Side-chain swaps in a nanobody against Llan_1459

The target was the UPF0235 protein Llan_1459 from Legionella.

Target sequence: MSCPSWLKRAPRQLQLEVKIKPGAKENKISLDSSGGLQISLQARPEDGKANKMLIQYLSKYLKVTQKQMSILRGATSRTKLLGIDSNDAEQERLVHLLFKVKQINYKT

Starting nanobody, numbered sequentially along the chain: QVQLQESGGGLVQAGGSLRLSCAASGSNGIINGMGWYRQAPGKQREFVAISNIIYGYIAGSVKGRFTISRDNAKNTVYLQMNSLEPEDTAVYYCNVYYGDEDYWGQGTQVTVSA

In silico complex, binder last:
């Protein structure tokens, strides 16, 4: 089985490529039909509110501090590269949590 | 309730191979995460490998020697362990994530002799 393309381990940092769906009814992490990592956010796509909500939601889900997280690329884009400051053991814990994320049913 | 049946542990000489299996029953849907942890005497439980329906991930300490696979029709996860070393000696635990809960197997002993 292959490793997901949206997950990269770097020295002292786990990197995640995420697709943002703003204006959703609830904050939710999921895999899309192609296996991409998707995060739905209640915030509308304007002026950094979605970015703040993204960091708040995902840090709580992954049980890391907000200070550990940064947006490395795509701050104004719906496709973002996130960094999570983490040692090797913490990166393995984060991978475990990310592999529990459910895939969206695509039958339509 | 999900029930887990682990198998495939035992005694093997260094350089040998074992294949662990964990079959999950009692689910009424897709089991998201299935994986393996291990615990050596006097140590904390350590992540080994995990899979979901699409992807697998192997801990860095065993990458290149261990592989994970699953049979979704049987809700069964496998851990192929090659080039075993005495440091791999541990109780290996199956972990299954279903219905927003983690389920743990009773564990199977793997012993690697020099």
């Amino acid at each position: 089985m292959s490793c997901p393309s949206w997950l990269k381990r770097a020295p002292r940092q786990l990197q995640l490529e995420v697709k943002i769906k703003p204006g959703a009814k609830e904050n939710k992490i999921s895999l899309d039909s192609s296996g991409g990592l998707q995060i739905s956010l209640q915030a509308r796509p304007e002026d950094g509110k979605a970015n703040k909500m993204l960091i708040q939601y995902l840090s709580k889900y992954l049980k890391v501090t907000q200070k550990q997280m940064s947006i490395l690329r795509g701050a104004t884009s719906r496709t973002k590269l996130l960094g999570i400051d983490s040692n090797d053991a913490e990166q393995e814990r984060l991978v475990h949590l990310l592999f529990k994320v459910k895939q969206i049913n695509y039958k339509t | 309730q999900v029930q887990l049946q682990e198998s495939g542990g035992g005694l093997v000489q260094a350089g040998g191979s074992l294949r662990l299996s964990c079959a999950a029953s009692g689910s009424n849907g897709i089991i998201n995460g299935m994986g393996w942890y291990r615990q050596a005497p006097g140590k904390q439980r350590e992540f080994v490998a995990i899979s979901n329906i699409i992807y697998g991930y192997i801990a860095g300490s065993v990458k290149g020697r261990f592989t994970i696979s699953r049979d979704n029709a049987k809700n069964t996860v496998y851990l192929q362990m090659n080039s075993l070393e005495p440091e791999d000696t541990a109780v290996y635990y199956c972990n299954v994530y279903y219905g927003d809960e983690d389920y743990w197997g009773q564990g199977t002993q793997v012993t690697v002799s020099a």

All structures and binding outcomes here were predicted by computer, and none was measured.

1. The swap Y97H replaced a tyrosine in the nanobody's CDR3 that rested against target K100. When introduced into the starting binder, it had no appreciable effect on predicted binding, so the starting sequence remained the incumbent, the best design so far. Histidine lay against the same lysine, which suggested that a smaller ring could serve about as well.

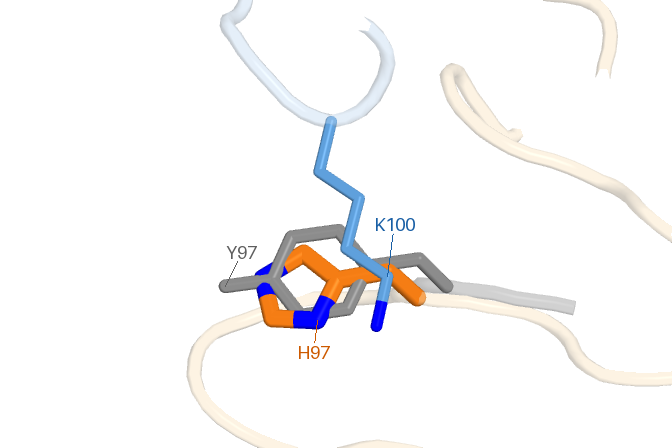
Y97H beside target K100, with the old side chain in gray, the new one in orange and the target in blue. Dashes in these pictures mark polar contacts in a single prediction; only those that persist from model to model count as bonds in the text.

2. In CDR2, I54L changed an isoleucine that lay against target Q103. The design carrying it roughly matched the incumbent in modelled binding and was set aside. Leucine only brushed target M1, S2, L31, G35 and Q103, so close contact with Q103 appeared dispensable.

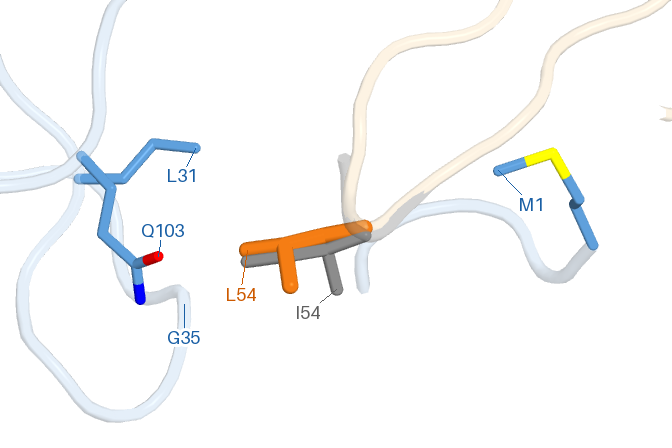
I54L with target M1, L31, G35 and Q103.

3. The swap I50L altered a CDR2 residue seated on H96 and F99 of a target helix. The computed verdict for binding was impairment, and I50 stayed. The complex could not be modelled with confidence, leaving the new contacts unknown. Leucine is as large as isoleucine but branches farther from the backbone, a shape that may have suited the helix less well.

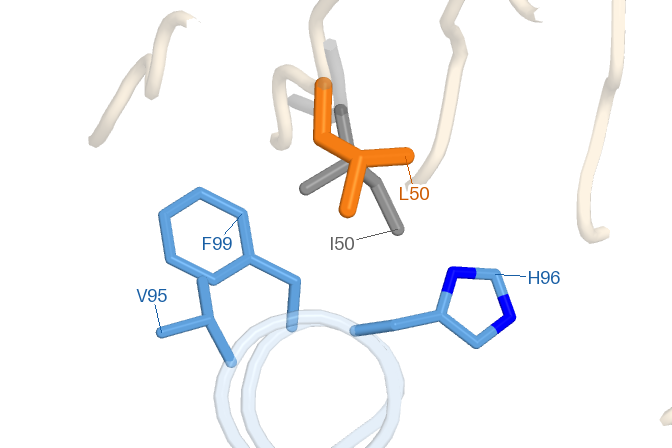
I50L with target V95, H96 and F99.

4. In CDR1, G33A added a methyl group to a glycine that only grazed target F99. This swap greatly improved predicted binding, and the design became the incumbent. Alanine settled against target K100. Its methyl probably filled a small gap beside the lysine, and it may also have steadied the loop, since alanine allows fewer backbone conformations than glycine.

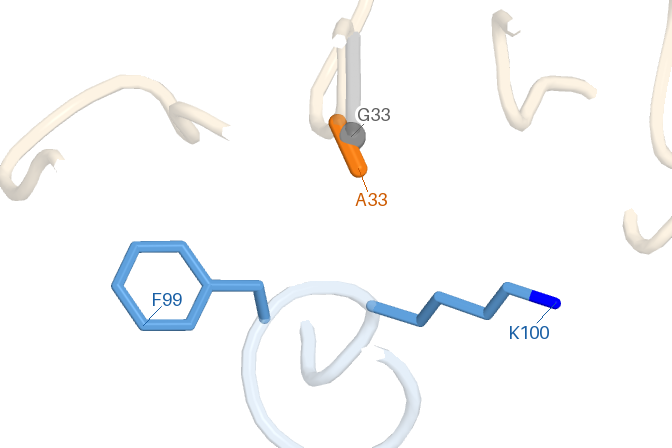
G33A with target F99 and K100.

5. The next design combined I53V in CDR2 with Y97D in CDR3. I53 had glanced off target M1, while Y97 had leaned on target K100. The pair outperformed the incumbent in modelled binding, and both swaps were carried forward. V53 and D97 kept those respective contacts, and binder N52 gained a hydrogen bond to the backbone of target F99. A negative charge beside the lysine was a plausible benefit, but D97 formed no modelled salt bridge and neither swap was tested alone.

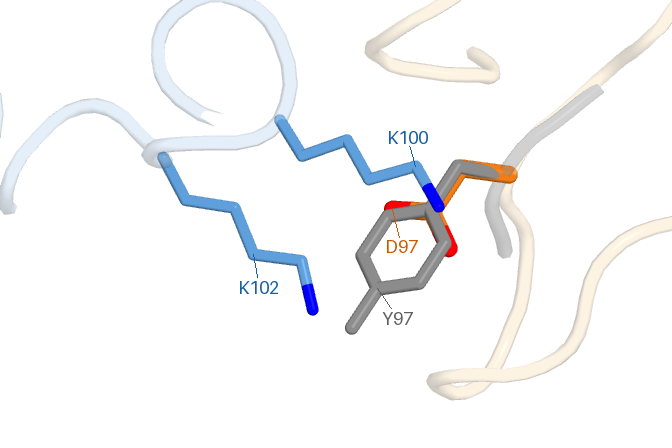
Y97D with target K100 and K102.

6. The swap N28H replaced a CDR1 asparagine in faint contact with target T108. The verdict was a large loss of predicted binding, and the incumbent stood. Histidine found no lasting partner, and binder D100 lost a salt bridge to target K102. The damage may therefore have been indirect, passing from CDR1 to the neighbouring CDR3.

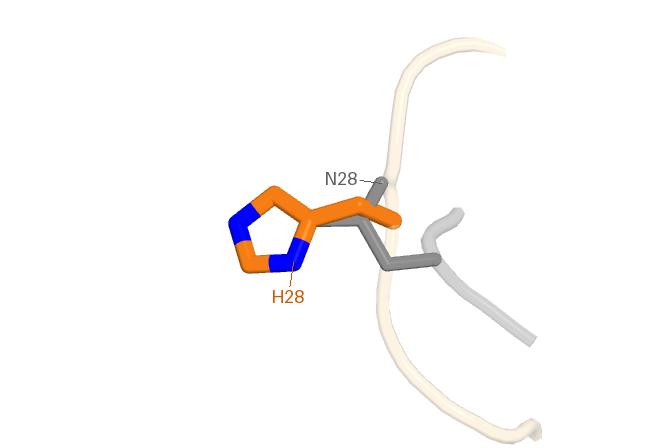
N28H, with no target residue near enough to be drawn.

7. G56R was paired with D97N. The backbone of G56, in CDR2, had hydrogen-bonded to that of target S2, and D97 had rested on target K100. Together the swaps severely impaired computed binding and were dropped. R56 lay against target M1 without the backbone bond, while N97 stayed on K100. Binder I30 and N32 lost their hold on target Y106, N32 now met target K102, and binder S51 left M1. Arginine may have crowded the target's N terminus, though removing the charge at binder position 97 could also have mattered.

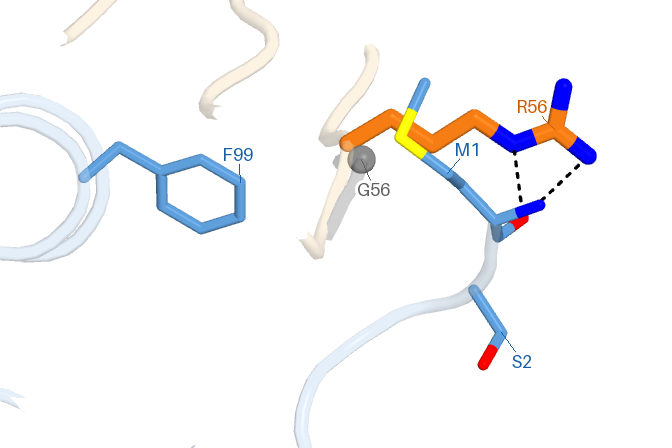
G56R with target M1, S2 and F99.

8. I31M in CDR1 came with Y55E in CDR2. I31 had skimmed target Y106, whereas Y55 had nestled among target P4, W6, G35 and F99, hydrogen-bonding to the G35 backbone. This design fell far short of the incumbent in predicted binding. M31 made no stable contact, and E55 retained only P4 and F99. Elsewhere, binder I50 moved from target H96 to K100, and binder A33 lost K100. A carboxylate in a largely nonpolar pocket was the likelier cause, although the two swaps were not separated.

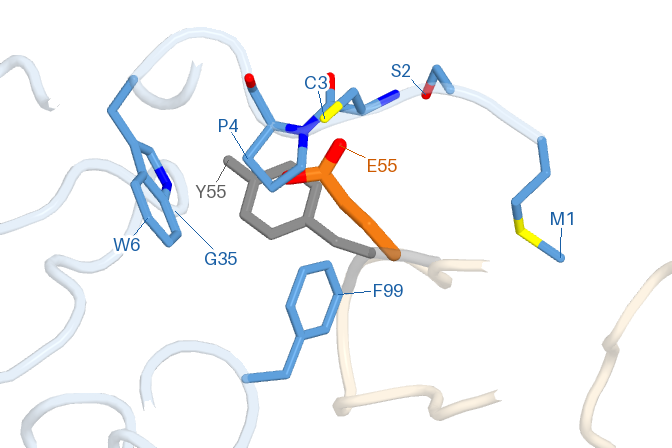
Y55E with nearby target residues, including P4, W6, G35 and F99.

9. S51R and N52D changed adjacent CDR2 residues. S51 had touched target M1, and N52 had lain against target F99 while hydrogen-bonding to its backbone. The modelled verdict for binding was severe impairment, and neither swap was kept. No reliable arrangement of the complex emerged. On chemical grounds, aspartate could not have donated a hydrogen bond as asparagine can, and arginine may have been too bulky.

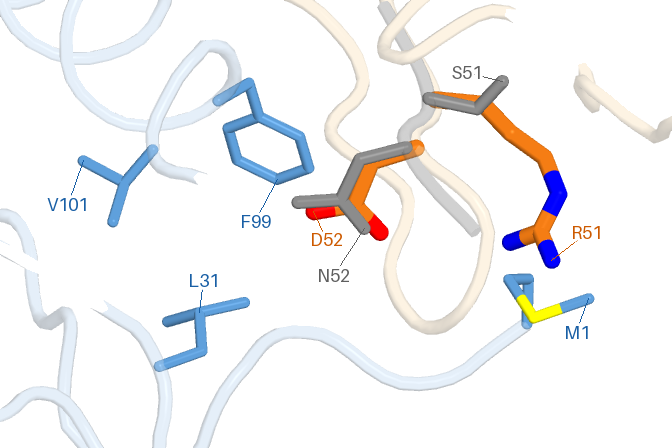
S51R and N52D with target M1, L31, F99 and V101.

10. The swap I31V shortened the CDR1 isoleucine that lightly touched target Y106. When introduced, it left predicted binding about the same, and the incumbent was retained. Valine had no persistent target contact. Binder A33 lost its contact with target K100, and binder N52 its bond to target F99, so the contacts did not explain the even result.

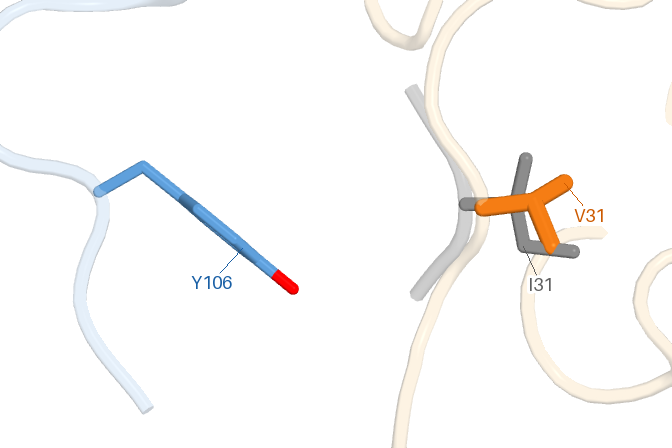
I31V with target Y106.

11. I54L returned, now with Y98G in CDR3. I54 had rested against target Q103, and Y98 had made no consistent contact. The design outperformed the incumbent in computed binding and took its place. L54 made only glancing contacts and G98 no steady ones, but binder Y57 reached target L7 and binder N95 hydrogen-bonded to target H96. Because I54L had been neutral in an earlier background, the glycine or the combination may have let the loops settle more closely.

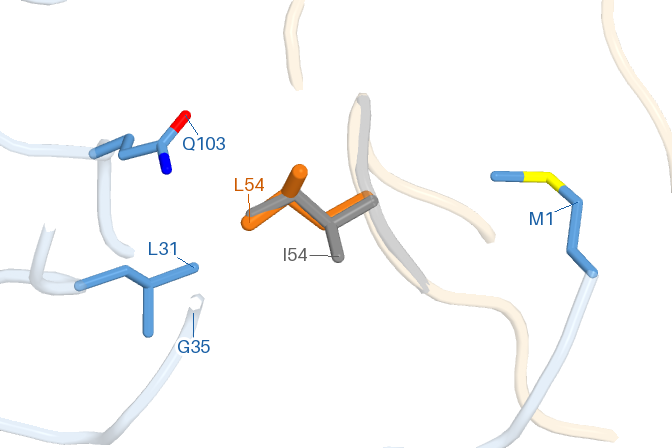
I54L with target M1, L31, G35 and Q103.

12. S51I and G56T placed branched side chains in CDR2. S51 had touched target M1, and G56 had formed backbone hydrogen bonds with target S2 and C3. The verdict for predicted binding was essentially no change, so the incumbent stayed. Both new side chains lay against M1, which binder R70 no longer did, and T56 kept the backbone bond to S2 alone. The target's N terminus seemed to accommodate moderate bulk, with new contacts perhaps offsetting lost ones.

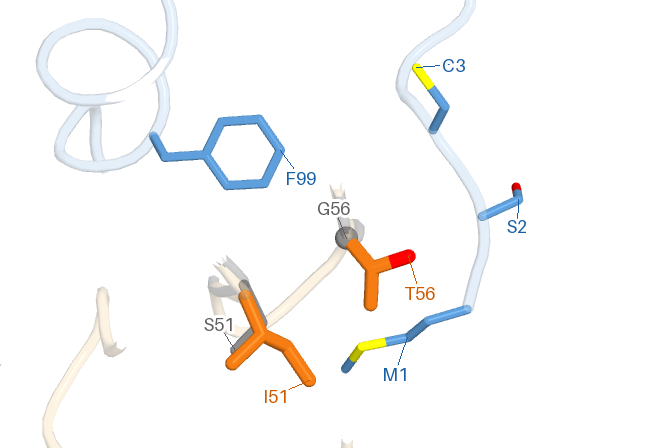
S51I and G56T with target M1, S2, C3 and F99.

13. V53I and D97Y restored two starting residues, where V53 had grazed target M1 and D97 had lain on target K100. In this binder they impaired modelled binding and were not kept. The restored residues made the same contacts, but binder Y57 lost target L7. The result agreed with design 5 in favoring the valine and aspartate pair, again without showing which mattered more.

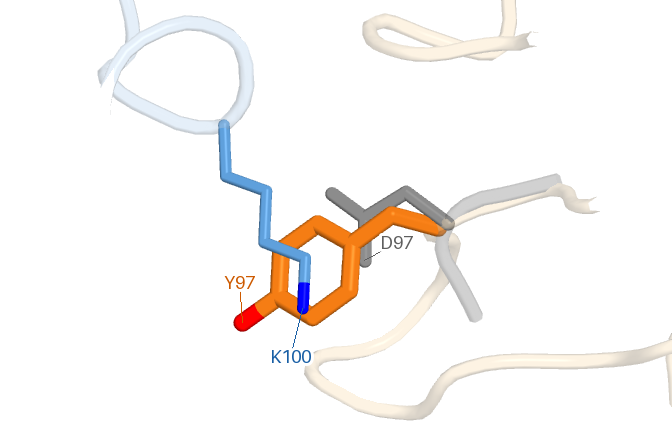
D97Y with target K100.

14. N32D in CDR1 was combined with N52R in CDR2. N32 had hydrogen-bonded to the backbone of target F99, K100 and V101 and rested on Y106, while N52 had bonded to the F99 backbone. This design greatly underperformed the incumbent in predicted binding. D32 merely brushed target Q103 and Y106. R52 reached target L31 and bonded to the backbone of F99 and V101, but the nanobody shifted, taking its A33 off target K100 and its I50 off target H96. Aspartate probably could not replace the amide as a donor to backbone carbonyls, and the long arginine may have contributed to the shift.

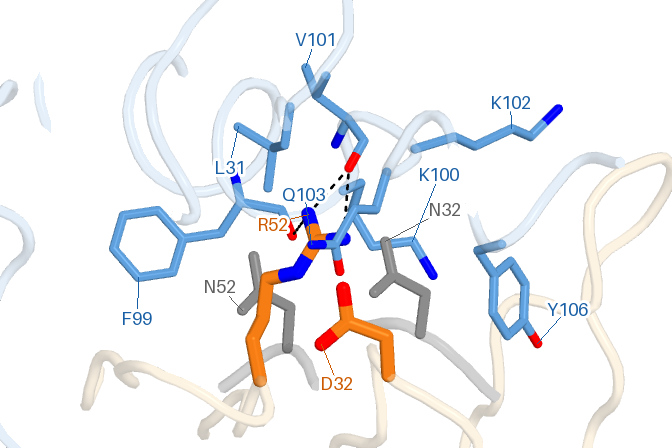
N32D and N52R with target residues including L31, F99, K100, V101 and Y106.

15. D97R and D102Q removed two negative charges from CDR3. D97 had rested on target K100, and D102 had formed a salt bridge with that lysine and a hydrogen bond with target H96. The computed verdict was much poorer binding, and both aspartates were retained. The modelled placement was too uncertain to read contacts from. Losing the salt-bridge partner while setting a positive charge beside the lysine was a likely explanation.

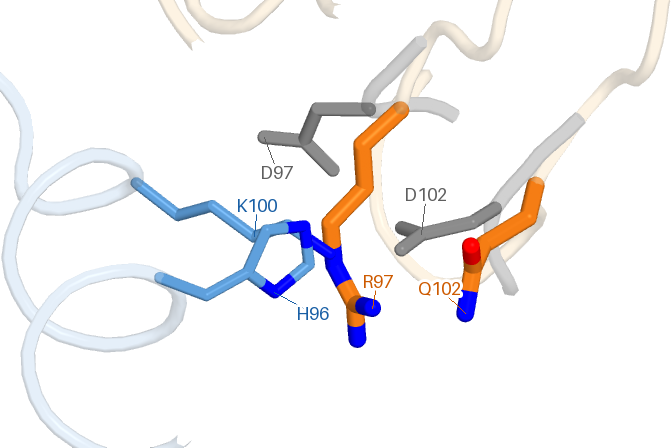
D97R and D102Q with target H96 and K100.

16. N28S accompanied Y55W. N28 had just reached target T108, and Y55 had occupied the pocket of target P4, W6, G35 and F99. These swaps sharply impaired predicted binding and were discarded. S28 still grazed T108. W55 spread onto target S2, C3 and L31 as well, but lacked the hydrogen bond to G35. Binder N32 lost its bond to target V101, and binder S51 and Y57 parted from target M1 and L7, respectively. The larger ring may have displaced its neighbours, although position 28 had already proved sensitive and could have shared the blame.

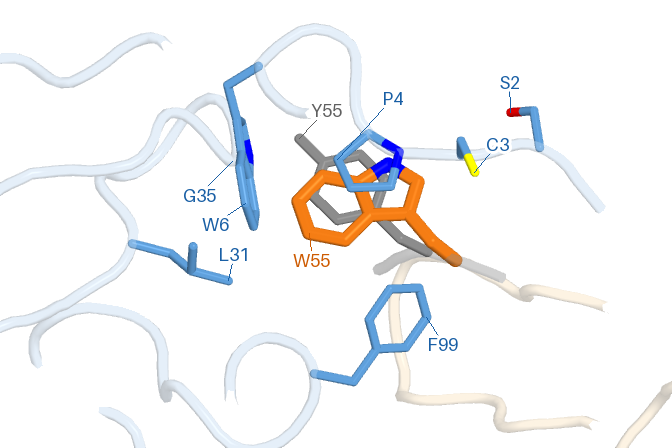
Y55W with target S2, C3, P4, W6, L31, G35 and F99.

17. The swap A33Q lengthened the CDR1 alanine that sat against target K100. The resulting design trailed far behind the incumbent in modelled binding. Glutamine hydrogen-bonded to the backbone of target H96, and binder F47 and I68 made new contacts. However, binder D102 lost its salt bridge to K100, and binder N95 and N32 lost their bonds to target H96 and V101, respectively. Taken with design 4, this suggested room for a methyl group but not for a long polar side chain.

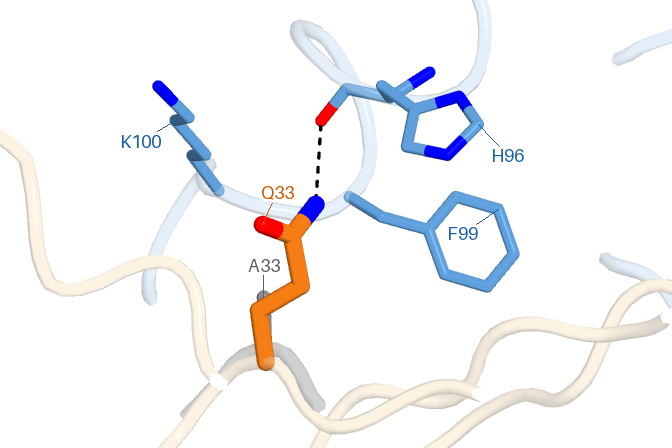
A33Q with target H96, F99 and K100.

18. S51A removed a hydroxyl beside target M1, and D97N removed a charge beside target K100. The verdict for predicted binding was a large impairment, and the incumbent stood. Both new residues kept those contacts, yet binder N32 lost its hydrogen bonds to target F99 and V101, and binder N52 its bond to F99. Serine had been replaceable in design 12, and both designs containing D97N fared badly, which cast suspicion on the lost charge without isolating it.

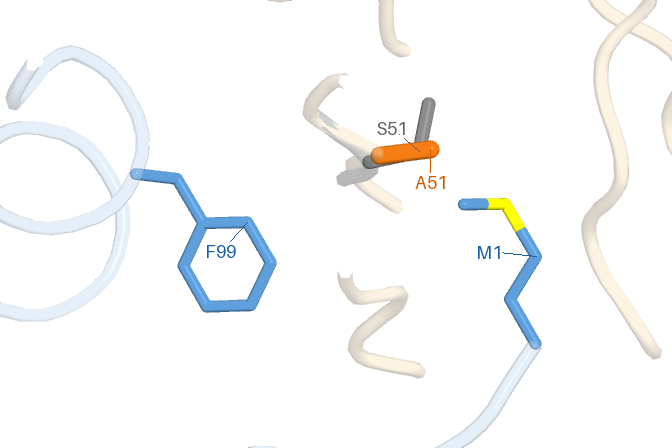
S51A with target M1 and F99.

The best design overall was design 11, which carried G33A, I53V, I54L, Y97D and Y98G. It was predicted to bind far better than the starting nanobody, and its interface was modelled with confidence.

Final sequence: QVQLQESGGGLVQAGGSLRLSCAASGSNGIINAMGWYRQAPGKQREFVAISNVLYGYIAGSVKGRFTISRDNAKNTVYLQMNSLEPEDTAVYYCNVDGGDEDYWGQGTQVTVSA

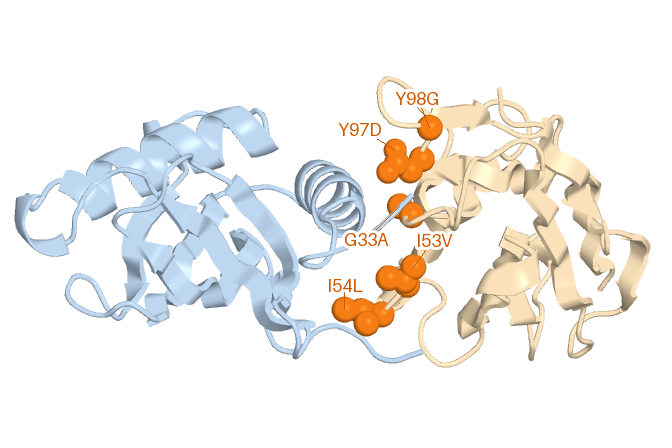
The whole final complex, with the target in pale blue, the binder in pale orange and the side chains that differ from the start as orange spheres.

The predictions favored a binder that gripped the target helix bearing H96, F99 and K100. Alanine at binder position 33 gave the clearest single gain, outdoing both glycine and glutamine, and isoleucine at 50 was preferred to leucine. Asparagines at binder positions 32 and 52 supplied hydrogen bonds to the target backbone around F99. In CDR3, the favored designs kept aspartates at 97 and 102 near target K100, although that evidence came from paired swaps. Binder Y37 and N95 bonded to target H96, and binder F47 rested on target E92, but none of these was varied.

Around the target's N-terminal segment, the predictions favored tyrosine at binder position 55, offering a ring for the pocket and a hydrogen bond to target G35. Beside it, glycine or threonine at 56 preserved backbone pairing with target S2, and the unvaried binder Y57 reached target C3, L7 and R9. Conservative swaps at binder positions 31 and 54 were tolerated. The predictions disfavored designs that put arginine at 51, 52, 56 or 97, removed the acids near target K100, or replaced binder N28 or Y55, even when new contacts appeared in return.